# Shaping a minibinder for 2-hydroxyacyl-CoA dehydratase

The target was a 2-hydroxyacyl-CoA dehydratase from Zooshikella, or possibly one domain of it: MELITMRFKQLKDVLDYLINAHQQMGEYYTQLSDTVLQQRVKLILDYLAEHENHISNELLQYEKDAPYGVLNAWFQDIQDDPLLLKLEQPPAPDLSEEQVMRIALELDDRLISLYEQLASHCKSSAARDALENLLDQEKQRKKRFVLSMLRMHDL

The starting design was a 91-residue minibinder: MSEEEELEIEILKYMFKALDKLDEFVFKMSNSKKKGSSKSAASELVKFLISMLISVFKPTINNPDYKPVAIRAFRFLLKEFREYLRKFFKR

In silico complex, binder last:
């Protein structure tokens, strides 16, 4: 399958893809949470799932509220992001806090890379600004999440 | 599970709920960056601080042994909140 054939012809198509990606990440974290034995790890995974669900809902709301001219902004072709193909379930019951952190950071890095790619291919300045704002918020949340986990570990 | 482990888990539940609220507050403030948002920001800040206090200290109502962990959790959350405010109001 030719990955470059992924056609995000309009911003609406990109938002639909991102909404679905965040929903799948949320479902992934929920599935891990349902099977892990350690309560501390379960709480981390529940937080991660809730975050992904919130972002998906915010993107959906943005899509509903955005002006037609913004939603129909043309996008250049982009390579398919394999983010969703990496959502394998590890041996879940004994999943550790450190393993969850690595999984979350790897998925966040791929998501950030996708946002950067999409913003760079976006011709509409309004659409690019929206994508860059979401990108910046995710970067800030990632830093906050990492610092919070280090501090919670020392409780 | 020991009593100490149960206390830690209960506090962590409230800490993650509060962290989720902080994430929502940050997202809301980023979307309302217009000049007039400073008045709305003050109201949202008060609402957030009240919600955070409730989330962290609610367990201490039913179990006073939670107090030391709740104080540490609250100090943690205030630290995260202050660092966000510095970044948000910085250019």
């Amino acid at each position: 399958m030719e990955l470059i054939t992924m056609r995000f012809k309009q911003l609406k198509d990109v938002l639909d893809y991102l909404i679905n990606a965040h929903q799948q990440m949320g479902e992934y974290y929920t599935q891990l949470s349902d099977t892990v034995l350690q309560q501390r790890v379960k709480l981390i995974l529940d937080y991660l799932a809730e975050h992904e669900n919130h972002i998906s809902n915010e993107l959906l709301q943005y899509e509903k509220d955005a002006p037609y001219g913004v939603l129909n902004a043309w996008f250049q072709d982009i390579q398919d992001d394999p983010l969703l193909l990496k959502l394998e379930q590890p041996p879940a019951p004994d999943l550790s806090e450190e393993q969850v952190m690595r999984i979350a950071l790897e998925l966040d890095d791929r998501l950030i890379s996708l946002y950067e790619q999409l913003a760079s291919h976006c011709k509409s300045s309004a659409a690019r600004d929206a994508l860059e704002n979401l990108l910046d918020q995710e970067k800030q949340r990632k830093k906050r999440f990492v610092l919070s986990m280090l501090r919670m570990h020392d409780l | 599970m020991s009593e100490e482990e149960e206390l830690e888990i209960e506090i962590l539940k409230y800490m993650f709920k509060a962290l989720d609220k902080l994430d929502e507050f940050v997202f809301k403030m980023s979307n309302s960056k217009k000049k007039g948002s400073s008045k709305s920001a003050a109201s949202e800040l008060v609402k957030f601080l009240i919600s955070m206090l409730i989330s962290v200290f609610k367990p201490t109502i039913n179990n006073p042994d939670y107090k030391p962990v709740a104080i540490r959790a609250f100090r943690f959350l205030l630290k995260e909140f202050r660092e966000y405010l510095r970044k948000f109001f910085k250019r």

The site was largely helical. On the target, Leu43, Ile44, Tyr47, Met149 and Met152 formed a hydrophobic patch, bordered by charged residues such as Arg40, Glu50, Arg144 and Arg151. The binder laid its first helix along this surface and set its third helix near the target's C-terminus.

Nothing was tested at the bench, so every structure and binding outcome here is a computed prediction. A script chose the mutations, and each variant was built on and compared with the best design so far, called the reference.

## 1. Leucine 12 to valine, aspartate 23 to asparagine

On the binder's first helix, Leu12 rested against the target's Arg40 and Met152, while Asp23 made a hydrogen bond to target Tyr47 and a salt bridge to Arg144. In the computational screen, these mutations were predicted to weaken binding.

The variant could not be placed reliably on the target. Valine shortens a hydrophobic side chain and asparagine removes a charge, so either could have been responsible.

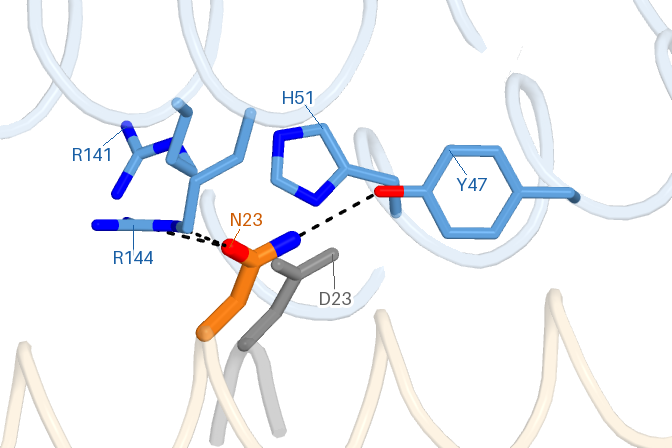
Aspartate 23 to asparagine, with the old side chain in gray, the new one in orange, and target Tyr47, His51, Arg141 and Arg144 in blue. These views use one predicted model apiece and draw its polar contacts as dashes; the text goes by what most predictions agree on, which may be fewer bonds.

## 2. Aspartate 23 to glutamate, glutamate 80 to aspartate

Binder Asp23 engaged target Tyr47 and Arg144, and Glu80, on the binder's third helix, paired with target Arg151. With one acid lengthened and the other shortened, the binder was expected to hold the target less avidly.

Both salt bridges survived, and Asp80 gained a hydrogen bond to target Ser148. However, Glu23 let go of Tyr47, and binder Phe76 traded target Ser148 and Met152 for Leu155. The altered packing may have mattered even though the charges were preserved.

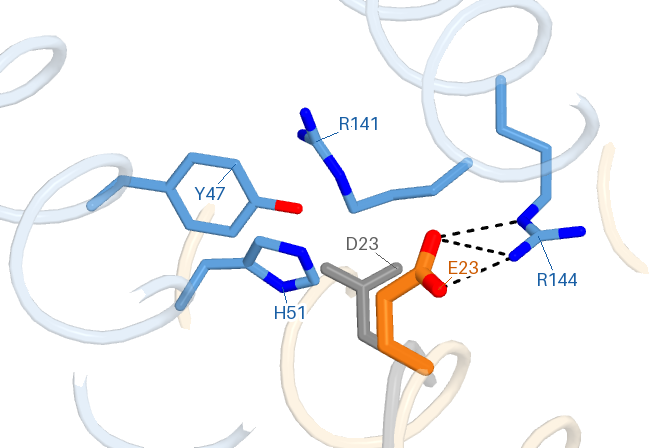
Aspartate 23 to glutamate, beside target Tyr47, His51, Arg141 and Arg144.

## 3. Phenylalanine 27 to isoleucine, phenylalanine 76 to alanine

Binder Phe27 lay against target Glu58 and Gln137, and binder Phe76 covered target Ser148, Arg151 and Met152. Set against the reference, the variant was modelled as the weaker binder.

No dependable arrangement of the complex emerged. Taking an aromatic ring from each contacting helix probably reduced the buried surface, though the two effects could not be separated.

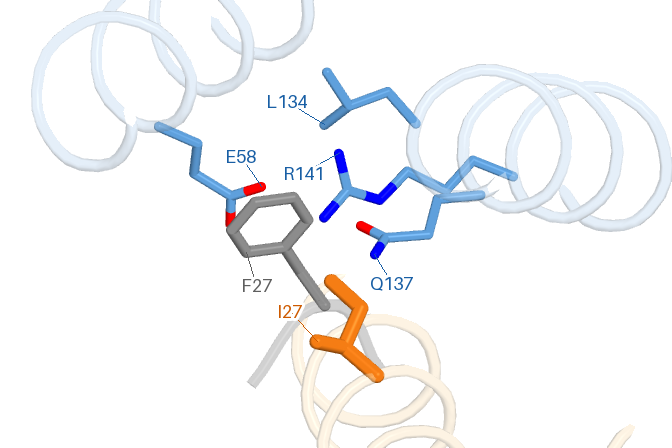
Phenylalanine 27 to isoleucine, with target Glu58, Leu134, Gln137 and Arg141.

## 4. Lysine 13 to tyrosine

Lys13, on the binder's first helix, leaned on target Leu43. For tyrosine here, the computed verdict was far worse.

The binding geometry was too uncertain to show why. Lysine can lay its flexible hydrocarbon stem against a leucine while keeping its charge in water, and a rigid ring may not have fitted that space.

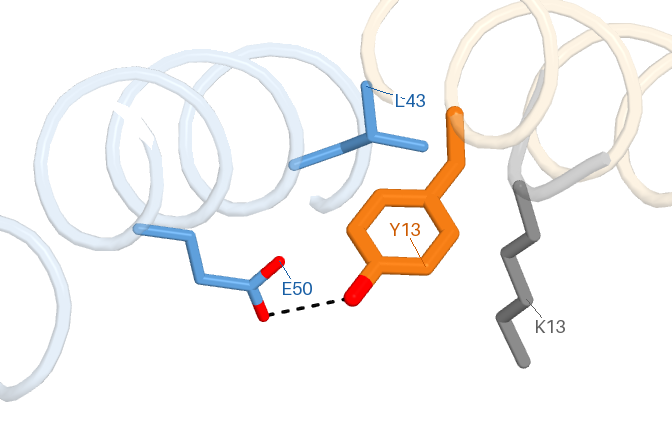
Lysine 13 to tyrosine, near target Leu43 and Glu50.

## 5. Leucine 19 to tryptophan

Midway along the binder's first helix, Leu19 touched target Tyr47 and Ser148. The move to tryptophan was predicted to weaken binding.

Its new contacts could not be assigned with confidence. Tryptophan is hydrophobic but much larger than leucine, so crowding was a plausible cause.

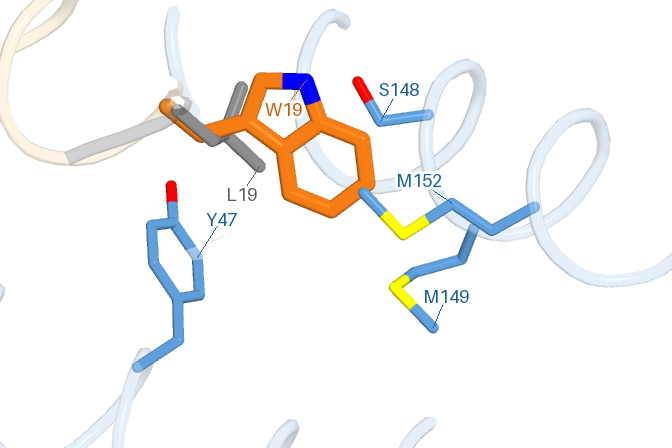
Leucine 19 to tryptophan, overlaid on the reference's pose, with target Tyr47, Ser148, Met149 and Met152.

## 6. Leucine 19 to glutamine

The same binder leucine, next to target Tyr47 and Ser148, became a polar residue of similar size. With glutamine, the modelling suggested a less avid binder.

Again the placement was uncertain. Burying an amide without hydrogen-bond partners is costly, and together with the tryptophan result this suggested that both size and hydrophobicity mattered at position 19.

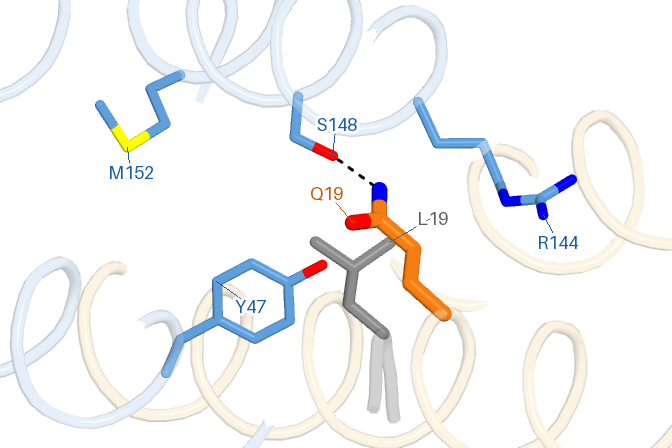
Leucine 19 to glutamine, among target Tyr47, Arg144, Ser148 and Met152.

## 7. Aspartate 20 to asparagine, glutamate 83 to aspartate

Binder Asp20 sat close to another negative charge, target Glu50, while Glu83 on the binder's third helix formed a salt bridge with target Arg151. Compared with the reference, this variant was predicted to bind more tightly.

Asn20 nestled against target Tyr47 and Glu50 and hydrogen-bonded to the Tyr47 backbone, while Asp83 kept the salt bridge. Relief of repulsion at position 20 was a likely contributor, although neither mutation was tried alone and binder Glu24 now approached Glu50. Both mutations were carried forward in the new reference.

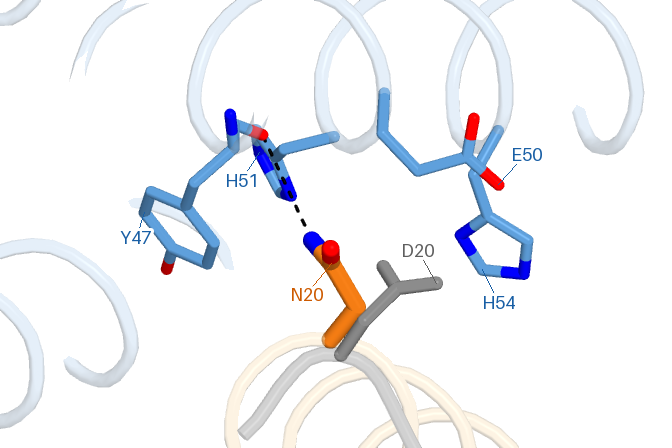
Aspartate 20 to asparagine, with target Tyr47, Glu50, His51 and His54.

## 8. Serine 30 to glycine, aspartate 83 to leucine

Binder Ser30 hydrogen-bonded to target Gln137, and binder Asp83 paired with target Arg151. The prediction for replacing both was essentially no difference, and the reference stayed.

Gly30 only grazed target Asn133 and Gln137, and Leu83 found no lasting contact. The lost salt bridge may have been dispensable because binder Glu80 also served Arg151, or offset because binder Arg82 no longer sat near that like charge.

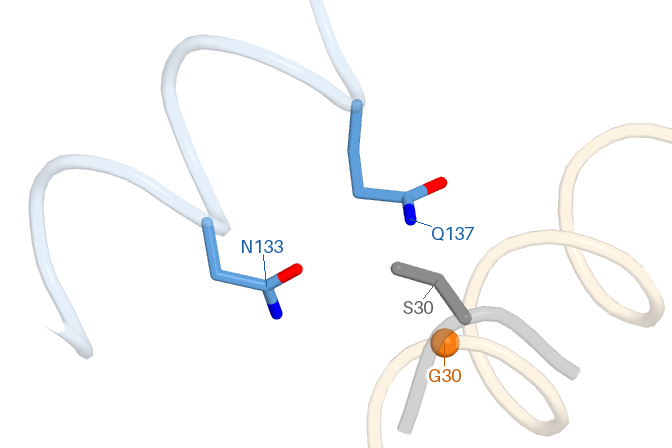
Serine 30 to glycine, beside target Asn133 and Gln137.

## 9. Serine 30 to asparagine

This time binder Ser30, the partner of target Gln137, changed alone. The screen predicted that binding would stay about the same, and the mutation was not kept.

Asn30 still touched Gln137 but made no hydrogen bond. As with glycine, the result suggested that this bond added little, perhaps because water could substitute for it.

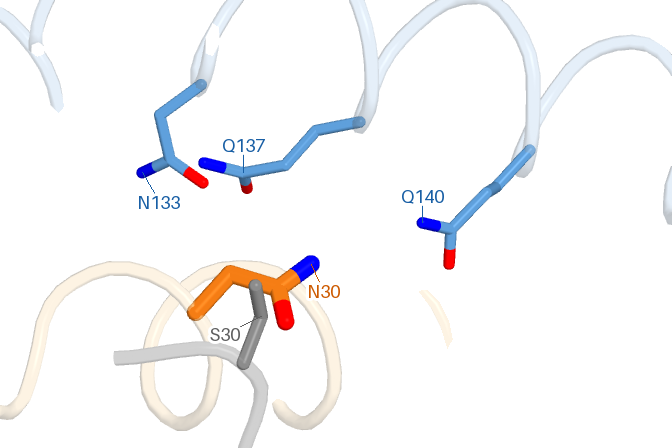
Serine 30 to asparagine, near target Asn133, Gln137 and Gln140.

## 10. Leucine 12 to serine, aspartate 23 to lysine

In the reference, binder Leu12 contacted target Arg40, Leu43 and Leu155, and binder Asp23 engaged target Tyr47, Arg141 and Arg144. With both replaced, the binder was expected to bind far less avidly.

There was no trustworthy complex to inspect. Serine removes hydrophobic bulk, and lysine would bring a positive charge toward the target's arginines, so both were plausible liabilities.

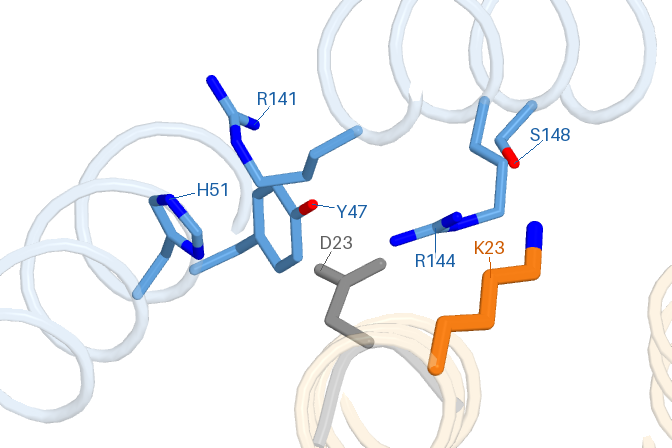
Aspartate 23 to lysine, overlaid on the reference's pose, with target Tyr47, His51, Arg141, Arg144 and Ser148.

## 11. Leucine 19 to alanine, glutamate 24 to aspartate

Binder Leu19 touched target Tyr47 and Ser148, while binder Glu24 lay on target His54 near Glu50. Against the reference, the variant came out weaker in the prediction.

Ala19 reached only Tyr47, and Asp24 swapped one acidic neighbour for another, target Glu58. Binder Phe16 and Phe27 also lost some packing. The result fitted a preference for leucine at position 19, though Asp24 may have shared the blame.

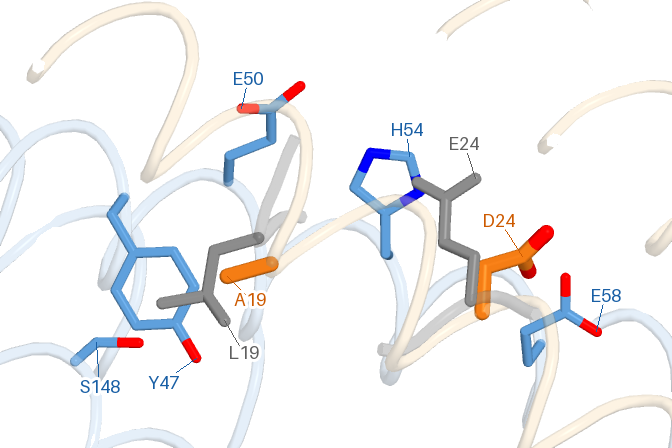
Glutamate 24 to aspartate and leucine 19 to alanine, with target Tyr47, Glu50, His54, Glu58 and Ser148.

## 12. Aspartate 23 to glutamate, valine 69 to leucine

Binder Asp23 contacted target Tyr47, Arg141 and Arg144, whereas Val69 on the binder's third helix had no persistent contact with the target. The computed call was better, and this variant became the reference.

Glu23 kept the Arg144 salt bridge but gave up Tyr47, and Leu69 remained off the interface. Elsewhere, binder Asn20 and Asn31 gained hydrogen bonds to target Glu50 and Gln137, respectively, and binder Tyr84 met Arg144. Glu23 had also appeared in the weaker-ranked variant 2, so the accompanying mutations probably mattered, and neither change here could take sole credit.

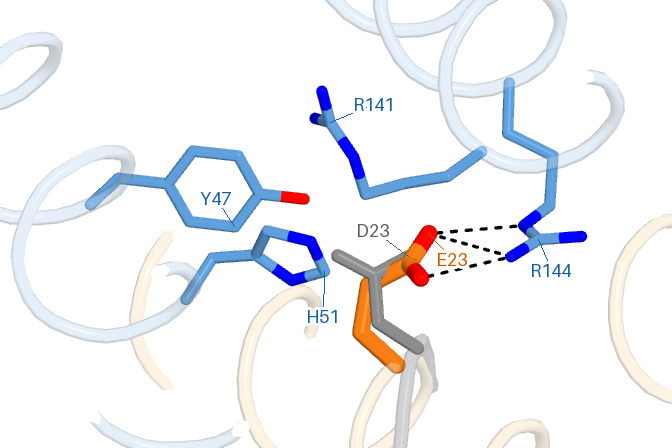
Aspartate 23 to glutamate, among target Tyr47, His51, Arg141 and Arg144.

## 13. Isoleucine 9 to threonine, phenylalanine 16 to tyrosine

Binder Ile9 touched target Gln39 and Leu43, and binder Phe16 sat in the target's hydrophobic patch. Together, the mutations were predicted to weaken binding greatly.

Thr9 retained only Leu43. Tyr16 kept target Ile44 and Tyr47 but lost Leu43, Met149 and Met152. Each mutation brought a hydroxyl to a largely nonpolar surface, which probably offered little in return for the water it had to shed.

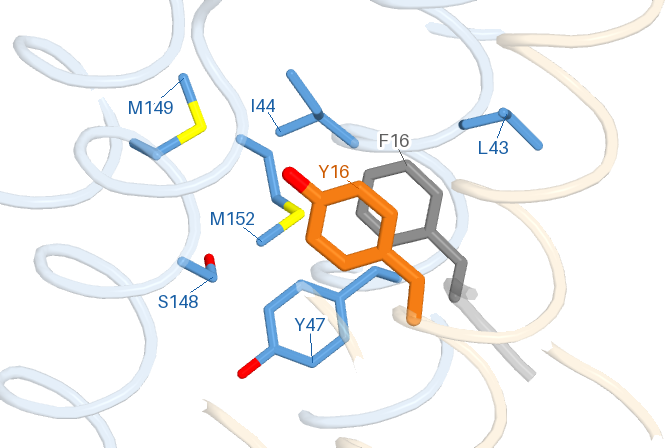
Phenylalanine 16 to tyrosine, with target Leu43, Ile44, Tyr47, Ser148, Met149 and Met152.

## 14. Lysine 13 to threonine, phenylalanine 27 to tyrosine

Binder Lys13 rested on target Leu43, and binder Phe27 now met target Ile55, Glu58, Leu134 and Gln137. With these mutations, the modelled binder held the target much less avidly.

Thr13 scarcely reached Leu43, Tyr27 kept only Glu58, and binder Glu23 lost its salt bridge to target Arg144. Threonine may have been too short, and the added hydroxyl may have displaced the ring, but their effects were not separated.

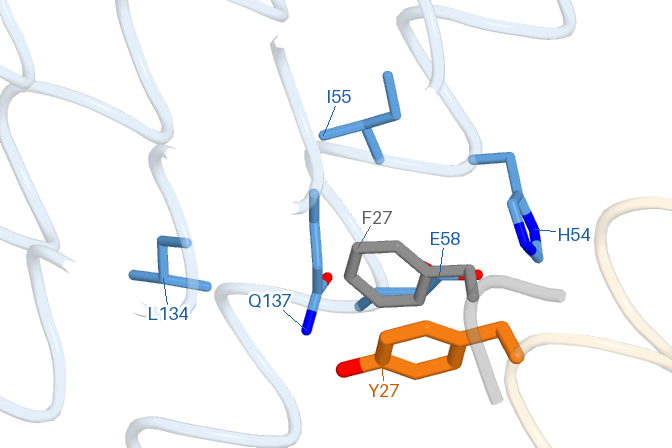
Phenylalanine 27 to tyrosine, near target His54, Ile55, Glu58, Leu134 and Gln137.

## 15. Glutamate 8 to arginine

Glu8, early in the binder's first helix, had begun with a salt bridge to target Arg40 but only brushed it in the current reference. Head to head, the arginine variant was predicted to bind more tightly, and it became the reference.

Arg8 lay against the target's terminal Leu155, as did binder Leu12 and Phe76, and binder Arg72 hydrogen-bonded to the backbone of target Asp154. The long side chain seemingly helped the binder close around the target's tail, at the small cost of an already faded interaction.

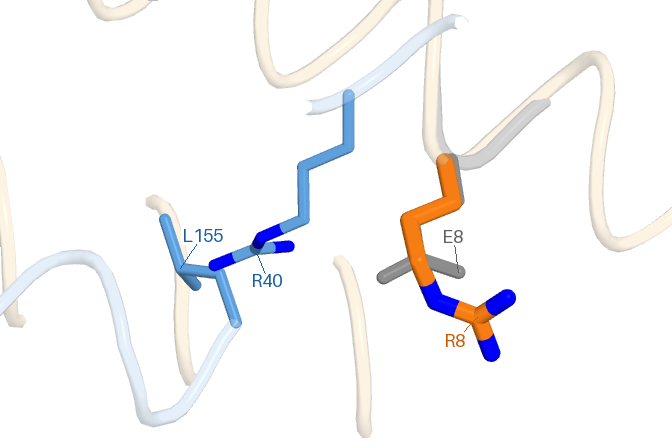
Glutamate 8 to arginine, with target Arg40 and Leu155.

## 16. Leucine 12 to isoleucine, glutamate 24 to leucine

Binder Leu12 contacted target Arg40, Leu43, Met152 and Leu155, while binder Glu24 just skimmed target His54. The predicted verdict on this pair was worse.

Ile12 kept the same partners, and Leu24 settled against target His54 and Glu58, so the local contacts did not explain the result. The cost may have arisen elsewhere, since binder Phe16 lost target Met149, binder Leu19 lost target Ser148, and binder Arg8 approached target Arg40.

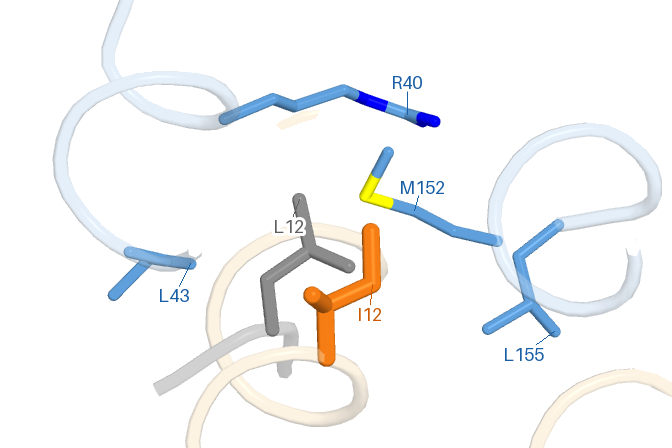
Leucine 12 to isoleucine, among target Arg40, Leu43, Met152 and Leu155.

## 17. Phenylalanine 16 to tryptophan

Binder Phe16 was surrounded by target Leu43, Ile44, Tyr47, Met149 and Met152. In the screen, tryptophan was predicted to weaken binding.

Trp16 kept all those neighbours and added target Phe145 and Ser148. However, binder Leu19 lost Ser148, binder Phe76 lost target Leu155, and binder Arg8 drew near target Arg40. The larger ring may have gained its own contacts by disturbing the fit around it.

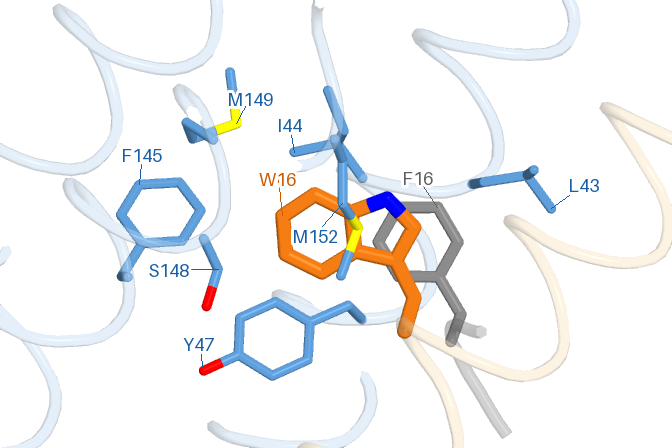
Phenylalanine 16 to tryptophan, with target Leu43, Ile44, Tyr47, Phe145, Ser148, Met149 and Met152.

## The resulting design

The best design was variant 15: MSEEEELRIEILKYMFKALNKLEEFVFKMSNSKKKGSSKSAASELVKFLISMLISVFKPTINNPDYKPLAIRAFRFLLKEFRDYLRKFFKR

It carried glutamate 8 to arginine, aspartate 20 to asparagine, aspartate 23 to glutamate, valine 69 to leucine and glutamate 83 to aspartate. It was predicted to bind far better than the start, with a confidently modelled interface.

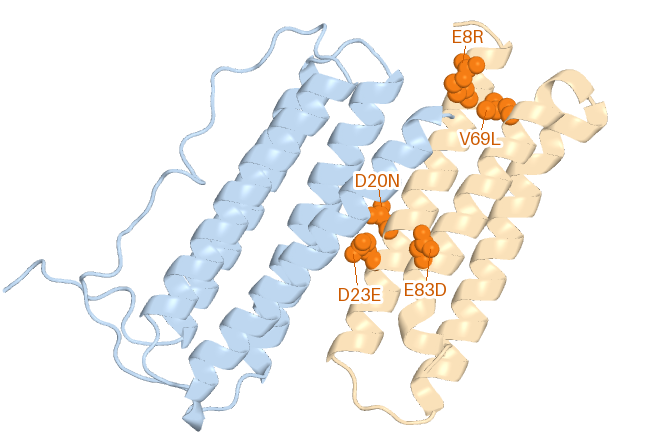
The whole final complex, with the target in pale blue, the binder in pale orange, and side chains that differ from the start as orange spheres.

## What this target wants from a binder

The predictions favored a closely fitted hydrophobic face on the binder's first helix, built from Leu12, Phe16 and Leu19 and flanked by Lys13. Single mutations supported phenylalanine at 16, leucine at 19 and lysine at 13. The case for Ile9, Leu12, Phe27 and the third helix's Phe76 rested on contacts and paired mutations, so it was less certain.

Around that face, the favored binder offered an acid at 23 to target Arg144, a neutral amide at 20 to target Glu50, and glutamate at 80 to target Arg151. Arginine at 8, against target Leu155, was the only predicted gain traced to a single mutation. Binder positions 30 and 83 tolerated the changes tried.

The predictions argued against bulkier rings at binder positions 13, 16 and 19, polar groups in the hydrophobic face, and, more tentatively, removing or reversing the charge at 23. A side chain that preserved the surrounding fit was a better prospect than one that simply touched more of the target.